A tyrosine near the end of one helix, flanked by a phenylalanine and a leucine, marks this binding site on FliS, a flagellar secretion chaperone from Oceanospirillales. Its ring offers a surface for packing, and its hydroxyl a partner for hydrogen bonds. The structures and binding effects described here are all computed, and none is an experimental finding.

Target sequence: MSTTPTDLYKSVEQDNEIPPHERVRMLLNTAITKLERAQQAHKEGDVVGRGELMGDVVTIIGFLQAALDKDQGGEIADNLDALYDYMTRRLGAFYLDQSLDSLVEVGKLLEDMREAWDGVAEQMKDQ

Starting minibinder, 88 residues: MSKSKQRKKLEILKKVVEKAFKKIQEHKEFYEEVLDELIEKIEESDDEDDEKLKEEIEELIENLKYLDKEIKELKEIIKTIEKLLEEQ

Predicted complex (target, then binder):
Amino acid sequence: MSTTPTDLYKSVEQDNEIPPHERVRMLLNTAITKLERAQQAHKEGDVVGRGELMGDVVTIIGFLQAALDKDQGGEIADNLDALYDYMTRRLGAFYLDQSLDSLVEVGKLLEDMREAWDGVAEQMKDQ
Amino acid sequence: MSKSKQRKKLEILKKVVEKAFKKIQEHKEFYEEVLDELIEKIEESDDEDDEKLKEEIEELIENLKYLDKEIKELKEIIKTIEKLLEEQ
């Protein structure tokens, strides 16, 4: 049985030593990798594998949205939540137009998010 | 770990899992709308377009089944957390 996104999240949350920004980074890395694999599965004609990988990415985006602190993050958290909603809609557009452009665009957005979180992690260095 | 610290962590986890459940369900509902659109296209198409549309419909149905499985797992996690909180 493969590791599901829910299993990954449970594993990360059980480890009290993982900082919140590291948890987000781990989810982003997993989503990026799974989306790259979904693109490859599509090229290989692996319809079921592509679908499972895309479903995993959508689930991970849901966890990323759940991790947003809208109570303290205000407008920035709301904007990130909307960006994550956009990513899910772009993945859905793949079914309508069958263009890898949708998957590539979401991949680039996730990479940009990871780079932004890496910058936050640098400013939160251990004292 | 004290009972107070453990309870606070369970309450935070429950809140996060409930938010994830809600968001993933919203995403599934959007994909159900996409499925409805694909079905409308097949009713308007000729035979050659039908085969490509049928393949995409099958893929989307499998994705929806997978999302349903994840949603069910999240429900069970929430129930487990609720039981643990009642024991506190």

The binder lays two helices across the site. The first runs past the target's F63, Q65 and T88 to L96, and the second returns past R50 and Y95, the tyrosine in question. Each candidate is made from the best design so far, the incumbent, and is judged against it.

The first candidate swaps H to L at position 27; predicted binding is greatly diminished. The histidine lies against the target's V58 and T88 and hydrogen-bonds to Q65 and T88. With leucine, no reliable bound arrangement emerges. Its side chain cannot make hydrogen bonds, which suggests that this spot needs a polar group as well as bulk.

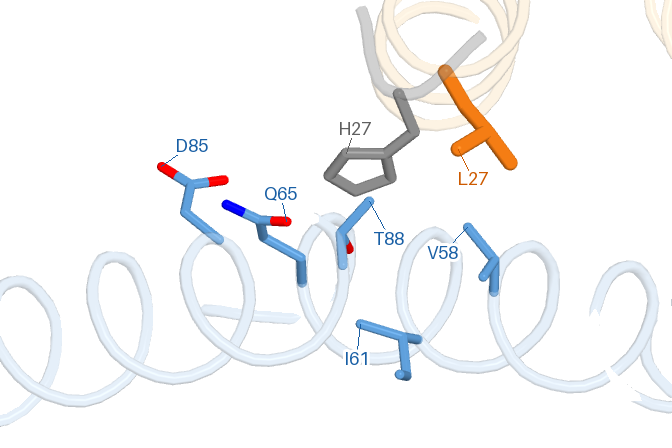
H to L at position 27, with the old side chain gray, the new one orange, and the target's V58, I61, Q65, D85 and T88 blue. Here and below, any dashes link polar atoms that lie close in one sampled model; the discussion ignores those that don't recur across predictions.

If the binder is given F to L at position 30, it is expected to bind worse. The phenylalanine rests on the target's R89. Leucine still reaches R89 and touches T88 too, while the binder's E59 stops packing against target R50. A flat ring may cover the long arginine side chain better than a branched group does.

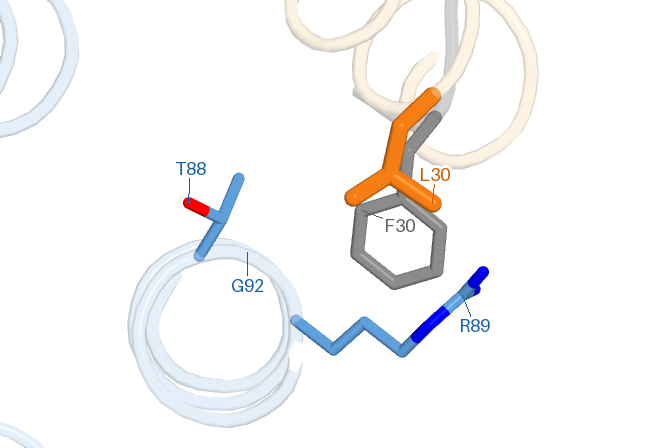
F to L at position 30, beside the target's T88, R89 and G92.

Introducing K to P at position 41 lowers predicted affinity. The lysine only grazes the target's L96, yet the proline variant cannot be placed with confidence. Proline lacks the backbone NH that a helix relies on, so the cost probably comes from distorting the binder's first helix.

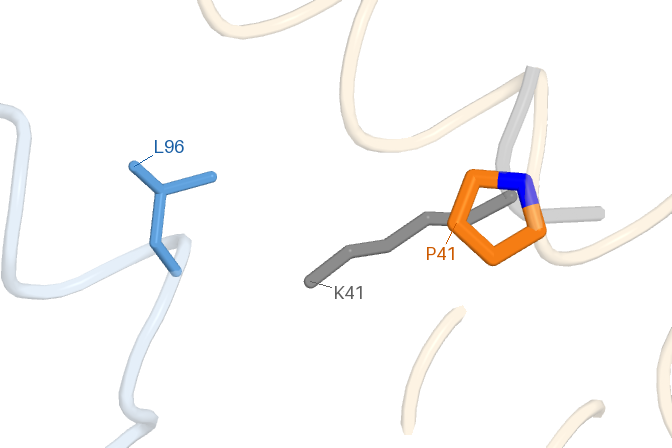
K to P at position 41, near the target's L96.

A mutant carries F to E at position 30; modelled binding falls sharply. The ring's contact with target R89 gives way to an uncertain complex. Glutamate might in principle pair with arginine, but opposite charge appears to be no substitute for a broad nonpolar face. The starting design remains the incumbent.

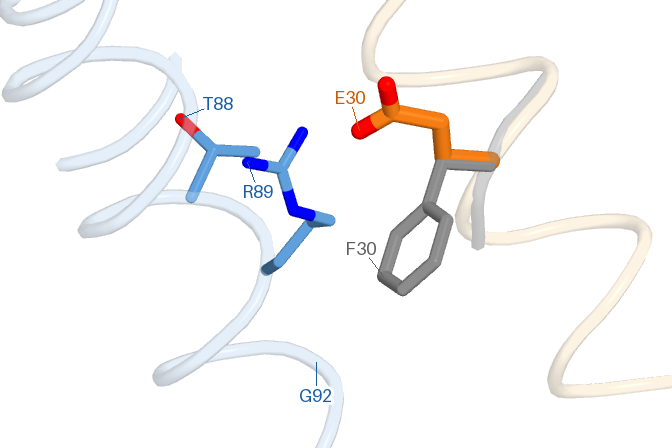
F to E at position 30, with the target's T88, R89 and G92.

Given E to D at position 59 and Y to G at position 66, the binder is predicted to bind better. The shorter acid gives up target V47, keeps the salt bridge to R50, and adds hydrogen bonds to Y95 and the backbone of G51. Glycine abandons the tyrosine's contacts with target G55 and D56, and the binder's N63 now meets G55. The new hydrogen bonds plausibly help, though neither swap is tested alone. Both enter the incumbent.

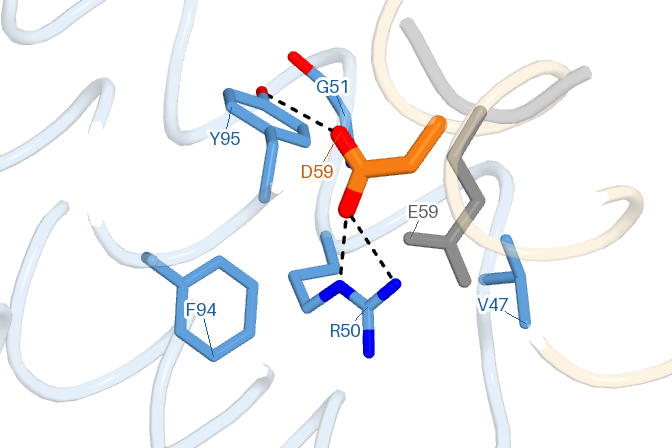
E to D at position 59, among the target's V47, R50, G51, F94 and Y95.

Introducing A to V at position 20 with E to K at position 37 greatly lowers computed affinity. Alanine sits against the target's F63, and valine extends to A66 as well. Lysine loses the glutamate's contact with target L96, and the binder's K19 loses a hydrogen bond to the A66 backbone. Valine may crowd a close approach between helices, but either swap could be responsible.

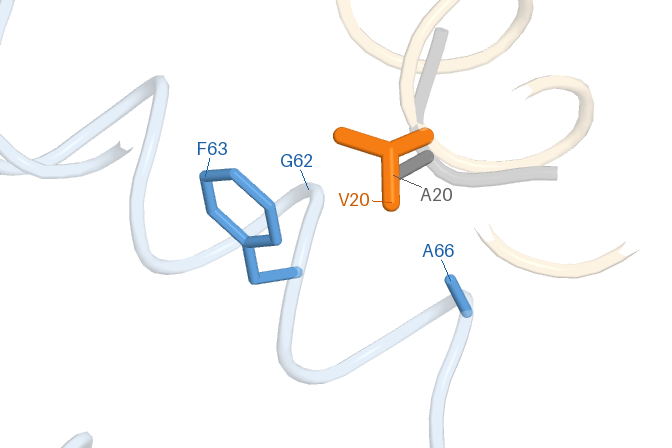
A to V at position 20, facing the target's G62, F63 and A66.

The next candidate combines Y to M at position 31 with L to Y at position 67; predicted binding is roughly preserved. Y31 lies against the target's V58, T88, G92 and Y95 and hydrogen-bonds to the backbone of T88 and G92, whereas methionine simply touches L91 and G92. The new tyrosine keeps target V58 and adds G55. Elsewhere the binder's first helix gains packing while its D59 loses some. These changes may cancel, and the incumbent stays.

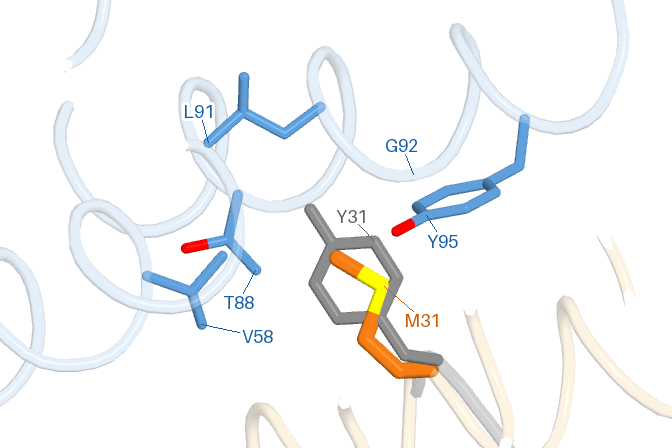
Y to M at position 31, among the target's V58, T88, L91, G92 and Y95.

If the binder receives L to F at position 74, it is expected to bind far worse. Leucine contacts the target's F63, while the phenylalanine variant finds no dependable placement. The larger, more rigid ring may not fit, although there are no new contacts from which to confirm this.

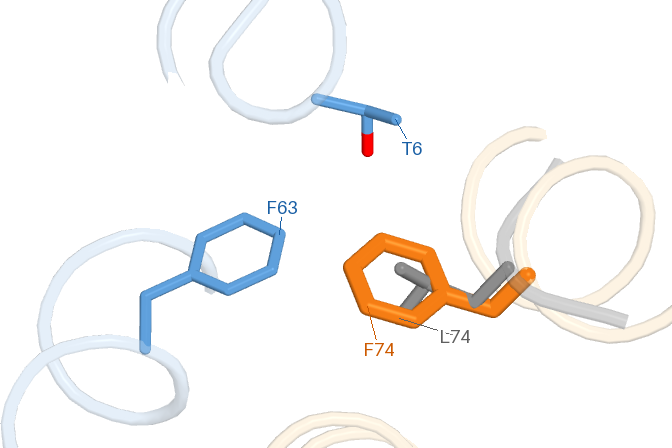
L to F at position 74, overlaid on the earlier design's pose, with the target's T6 and F63.

Introducing Y to F at position 31 raises predicted affinity. Removing the hydroxyl sacrifices the hydrogen bonds to the target's backbone, but the ring retains V58, T88, G92 and Y95 and gains L91. The binder's F30, N63 and L67 also pick up contacts. In this largely nonpolar hollow, the hydroxyl may cost more to strip of water than its bonds repay, a reading consistent with the tolerance for methionine. F31 is carried forward.

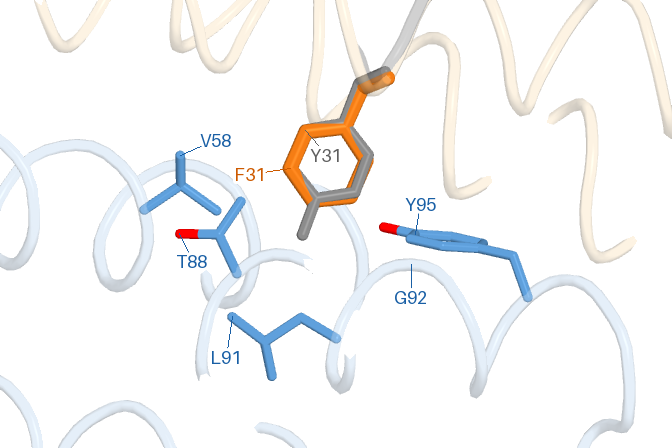
Y to F at position 31, with the target's V58, T88, L91, G92 and Y95.

A further mutant has E to Y at position 56; modelled binding is enhanced. Glutamate forms a salt bridge with the target's R50 and touches Q98. Tyrosine instead lies against F94, Y95 and Q98 and hydrogen-bonds to the Q98 backbone. Covering this aromatic patch seems worth more than the lost ion pair, perhaps because the binder's D59 already engages R50. Y56 joins the incumbent.

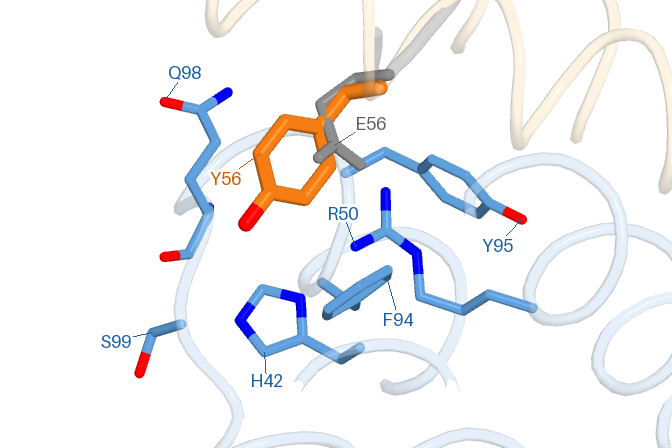
E to Y at position 56, near the target's R50, F94, Y95 and Q98.

With V to I at position 16, the binder is predicted to bind much as before. Both side chains touch the target's A66, and the extra carbon finds no new partner. The incumbent keeps its valine.

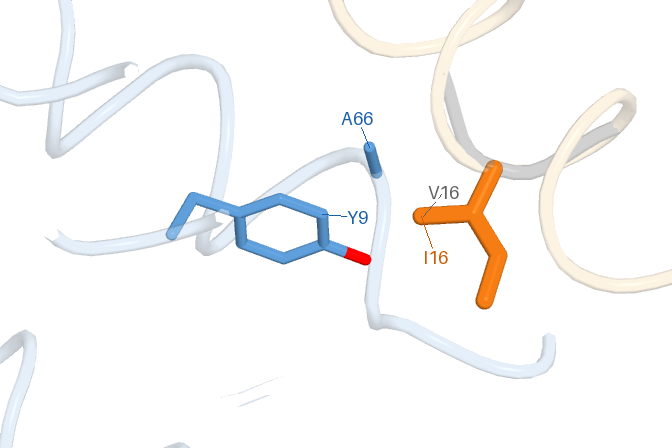
V to I at position 16, with the target's Y9 and A66.

Introducing K to E at position 19 and K to R at position 23 keeps computed affinity about level. Glutamate still touches the target's A66 but loses the lysine's hydrogen bond to the L68 backbone. Arginine preserves the contact with target Q65 and the salt bridges to D81 and D85, while coming close to the like charge of K70. The pair is not retained.

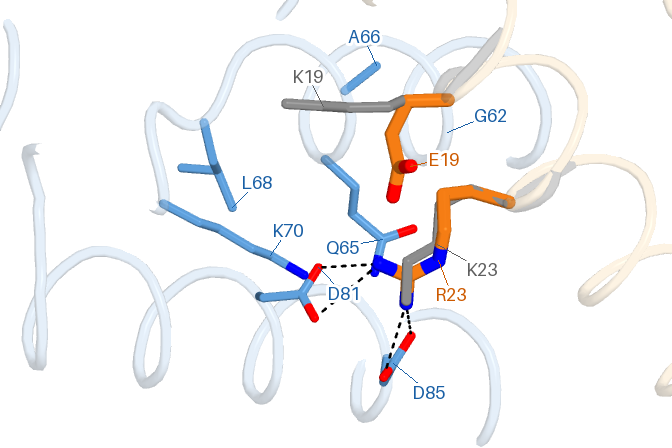
K to R at position 23 and K to E at position 19, near the target's Q65, A66, L68, K70, D81 and D85.

Another candidate pairs V to A at position 17 with E to Q at position 58; predicted binding is essentially unchanged. Position 17 only brushes the target's Y9 in either form, and glutamine leans on V47 as glutamate does. Both positions appear peripheral, and the incumbent stands.

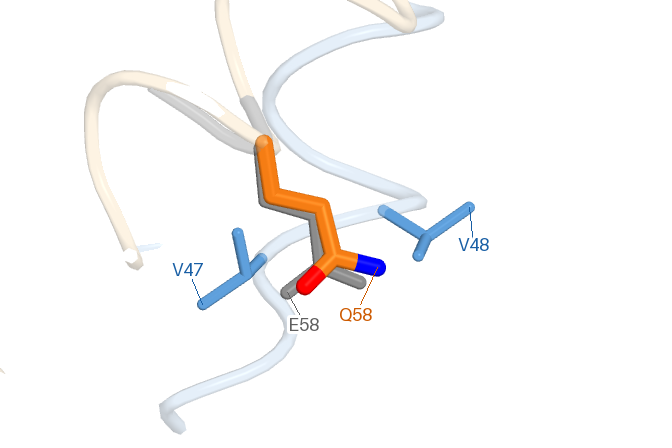
E to Q at position 58, beside the target's V47 and V48.

If the binder is given V to F at position 16 and H to K at position 27, it is expected to bind better. Phenylalanine reaches beyond the target's A66 to L8 and A67. Lysine keeps the histidine's contacts with V58 and T88, adds I61 and G62, and hydrogen-bonds to T88 as well as Q65. Its long nonpolar stem ends in a hydrogen-bond donor, which leucine lacks. Elsewhere the binder's K9 gains a salt bridge to target D15, and K23 loses its bridge to target D85. The credit cannot be divided, and both swaps pass into the incumbent.

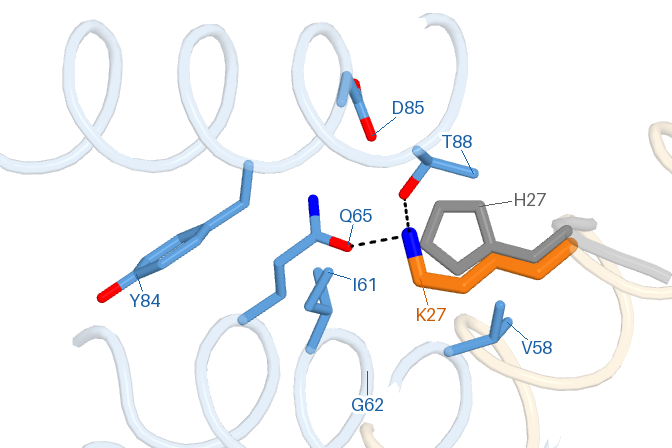
H to K at position 27, among the target's V58, I61, G62, Q65 and T88.

Introducing F to A at position 30 with Y to W at position 56 lowers predicted affinity. Alanine surrenders the ring's contacts with target T88, R89 and G92. Tryptophan keeps F94, Y95 and Q98 and spreads to H42 and R50, but loses the hydrogen bond to the Q98 backbone. The earlier swaps at position 30 make alanine the likelier cause, without clearing tryptophan. Neither is kept.

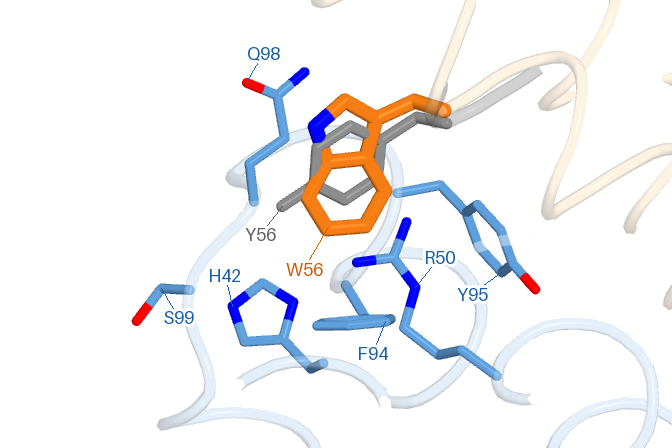
Y to W at position 56, near the target's H42, R50, F94, Y95 and Q98.

A double mutant has L to Y at position 67 and I to R at position 77; modelled binding is about the same. Tyrosine again adds target G55 to the contact with V58. Arginine leaves the target's P5 and T6 for K10 and a salt bridge with E13, while the binder's K9 loses its bridge to target D15. The contacts seem merely redistributed, and the incumbent holds.

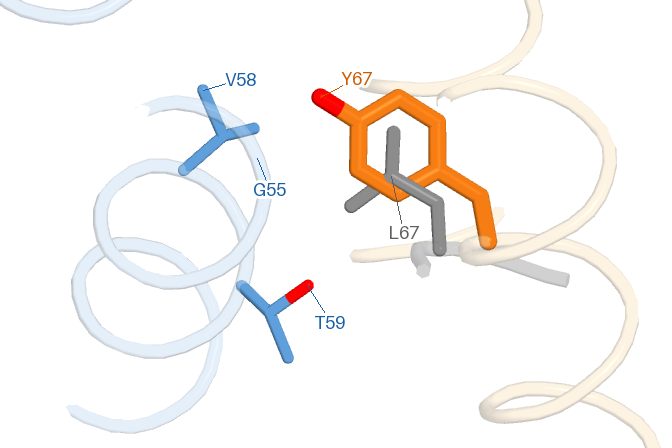
L to Y at position 67, facing the target's G55, V58 and T59.

Given E to K at position 73, the binder is predicted to bind little differently. Glutamate scarcely meets the target's T6, whereas lysine hydrogen-bonds to T4 and forms a salt bridge with D7. Some packing against target Y9 and F63 is lost elsewhere, which may offset the better match of charges. The swap is not adopted.

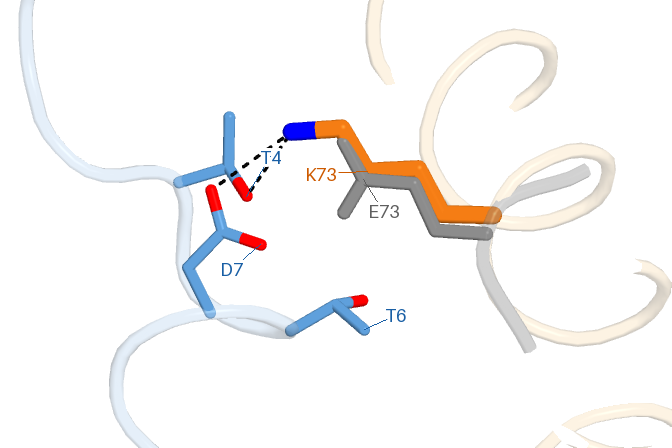
E to K at position 73, near the target's T4, T6 and D7.

The best design overall is therefore the incumbent bearing F16, K27, F31, Y56, D59 and G66. It is predicted to bind far better than the starting design, and its interface is modelled with confidence.

Final sequence: MSKSKQRKKLEILKKFVEKAFKKIQEKKEFFEEVLDELIEKIEESDDEDDEKLKEYIEDLIENLKGLDKEIKELKEIIKTIEKLLEEQ

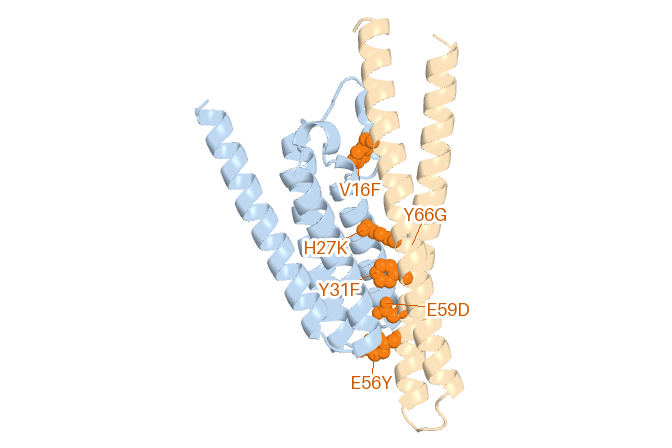
The whole final complex, with the target pale blue, the binder pale orange, and the side chains that differ from the start as orange spheres.

The predictions favor a binder that gathers aromatic rings along the target's stretch from T88 to Q98. Binder position 30 does best with phenylalanine against target R89, position 31 with a hydroxyl-free ring among V58, L91 and Y95, and position 56 with tyrosine against F94, Y95 and Q98. Polar contacts complete the interface. Position 27 calls for a side chain that both packs and hydrogen-bonds to target Q65 and T88, and position 23 accommodates lysine or arginine opposite D81. The favored design also has aspartate at 59, linking target R50 and Y95, and phenylalanine at 16 against A66 and A67, although these, like K27 and G66, are supported only as members of pairs.

The predictions disfavor a purely nonpolar leucine at binder position 27, a smaller or acidic residue at 30, proline in the helix at 41, and phenylalanine in place of leucine at 74. Valine at 20 combined with lysine at 37 is also best avoided. New salt bridges from positions 73 and 77 to the target's N-terminal region bring no clear predicted gain in the candidates that carry them.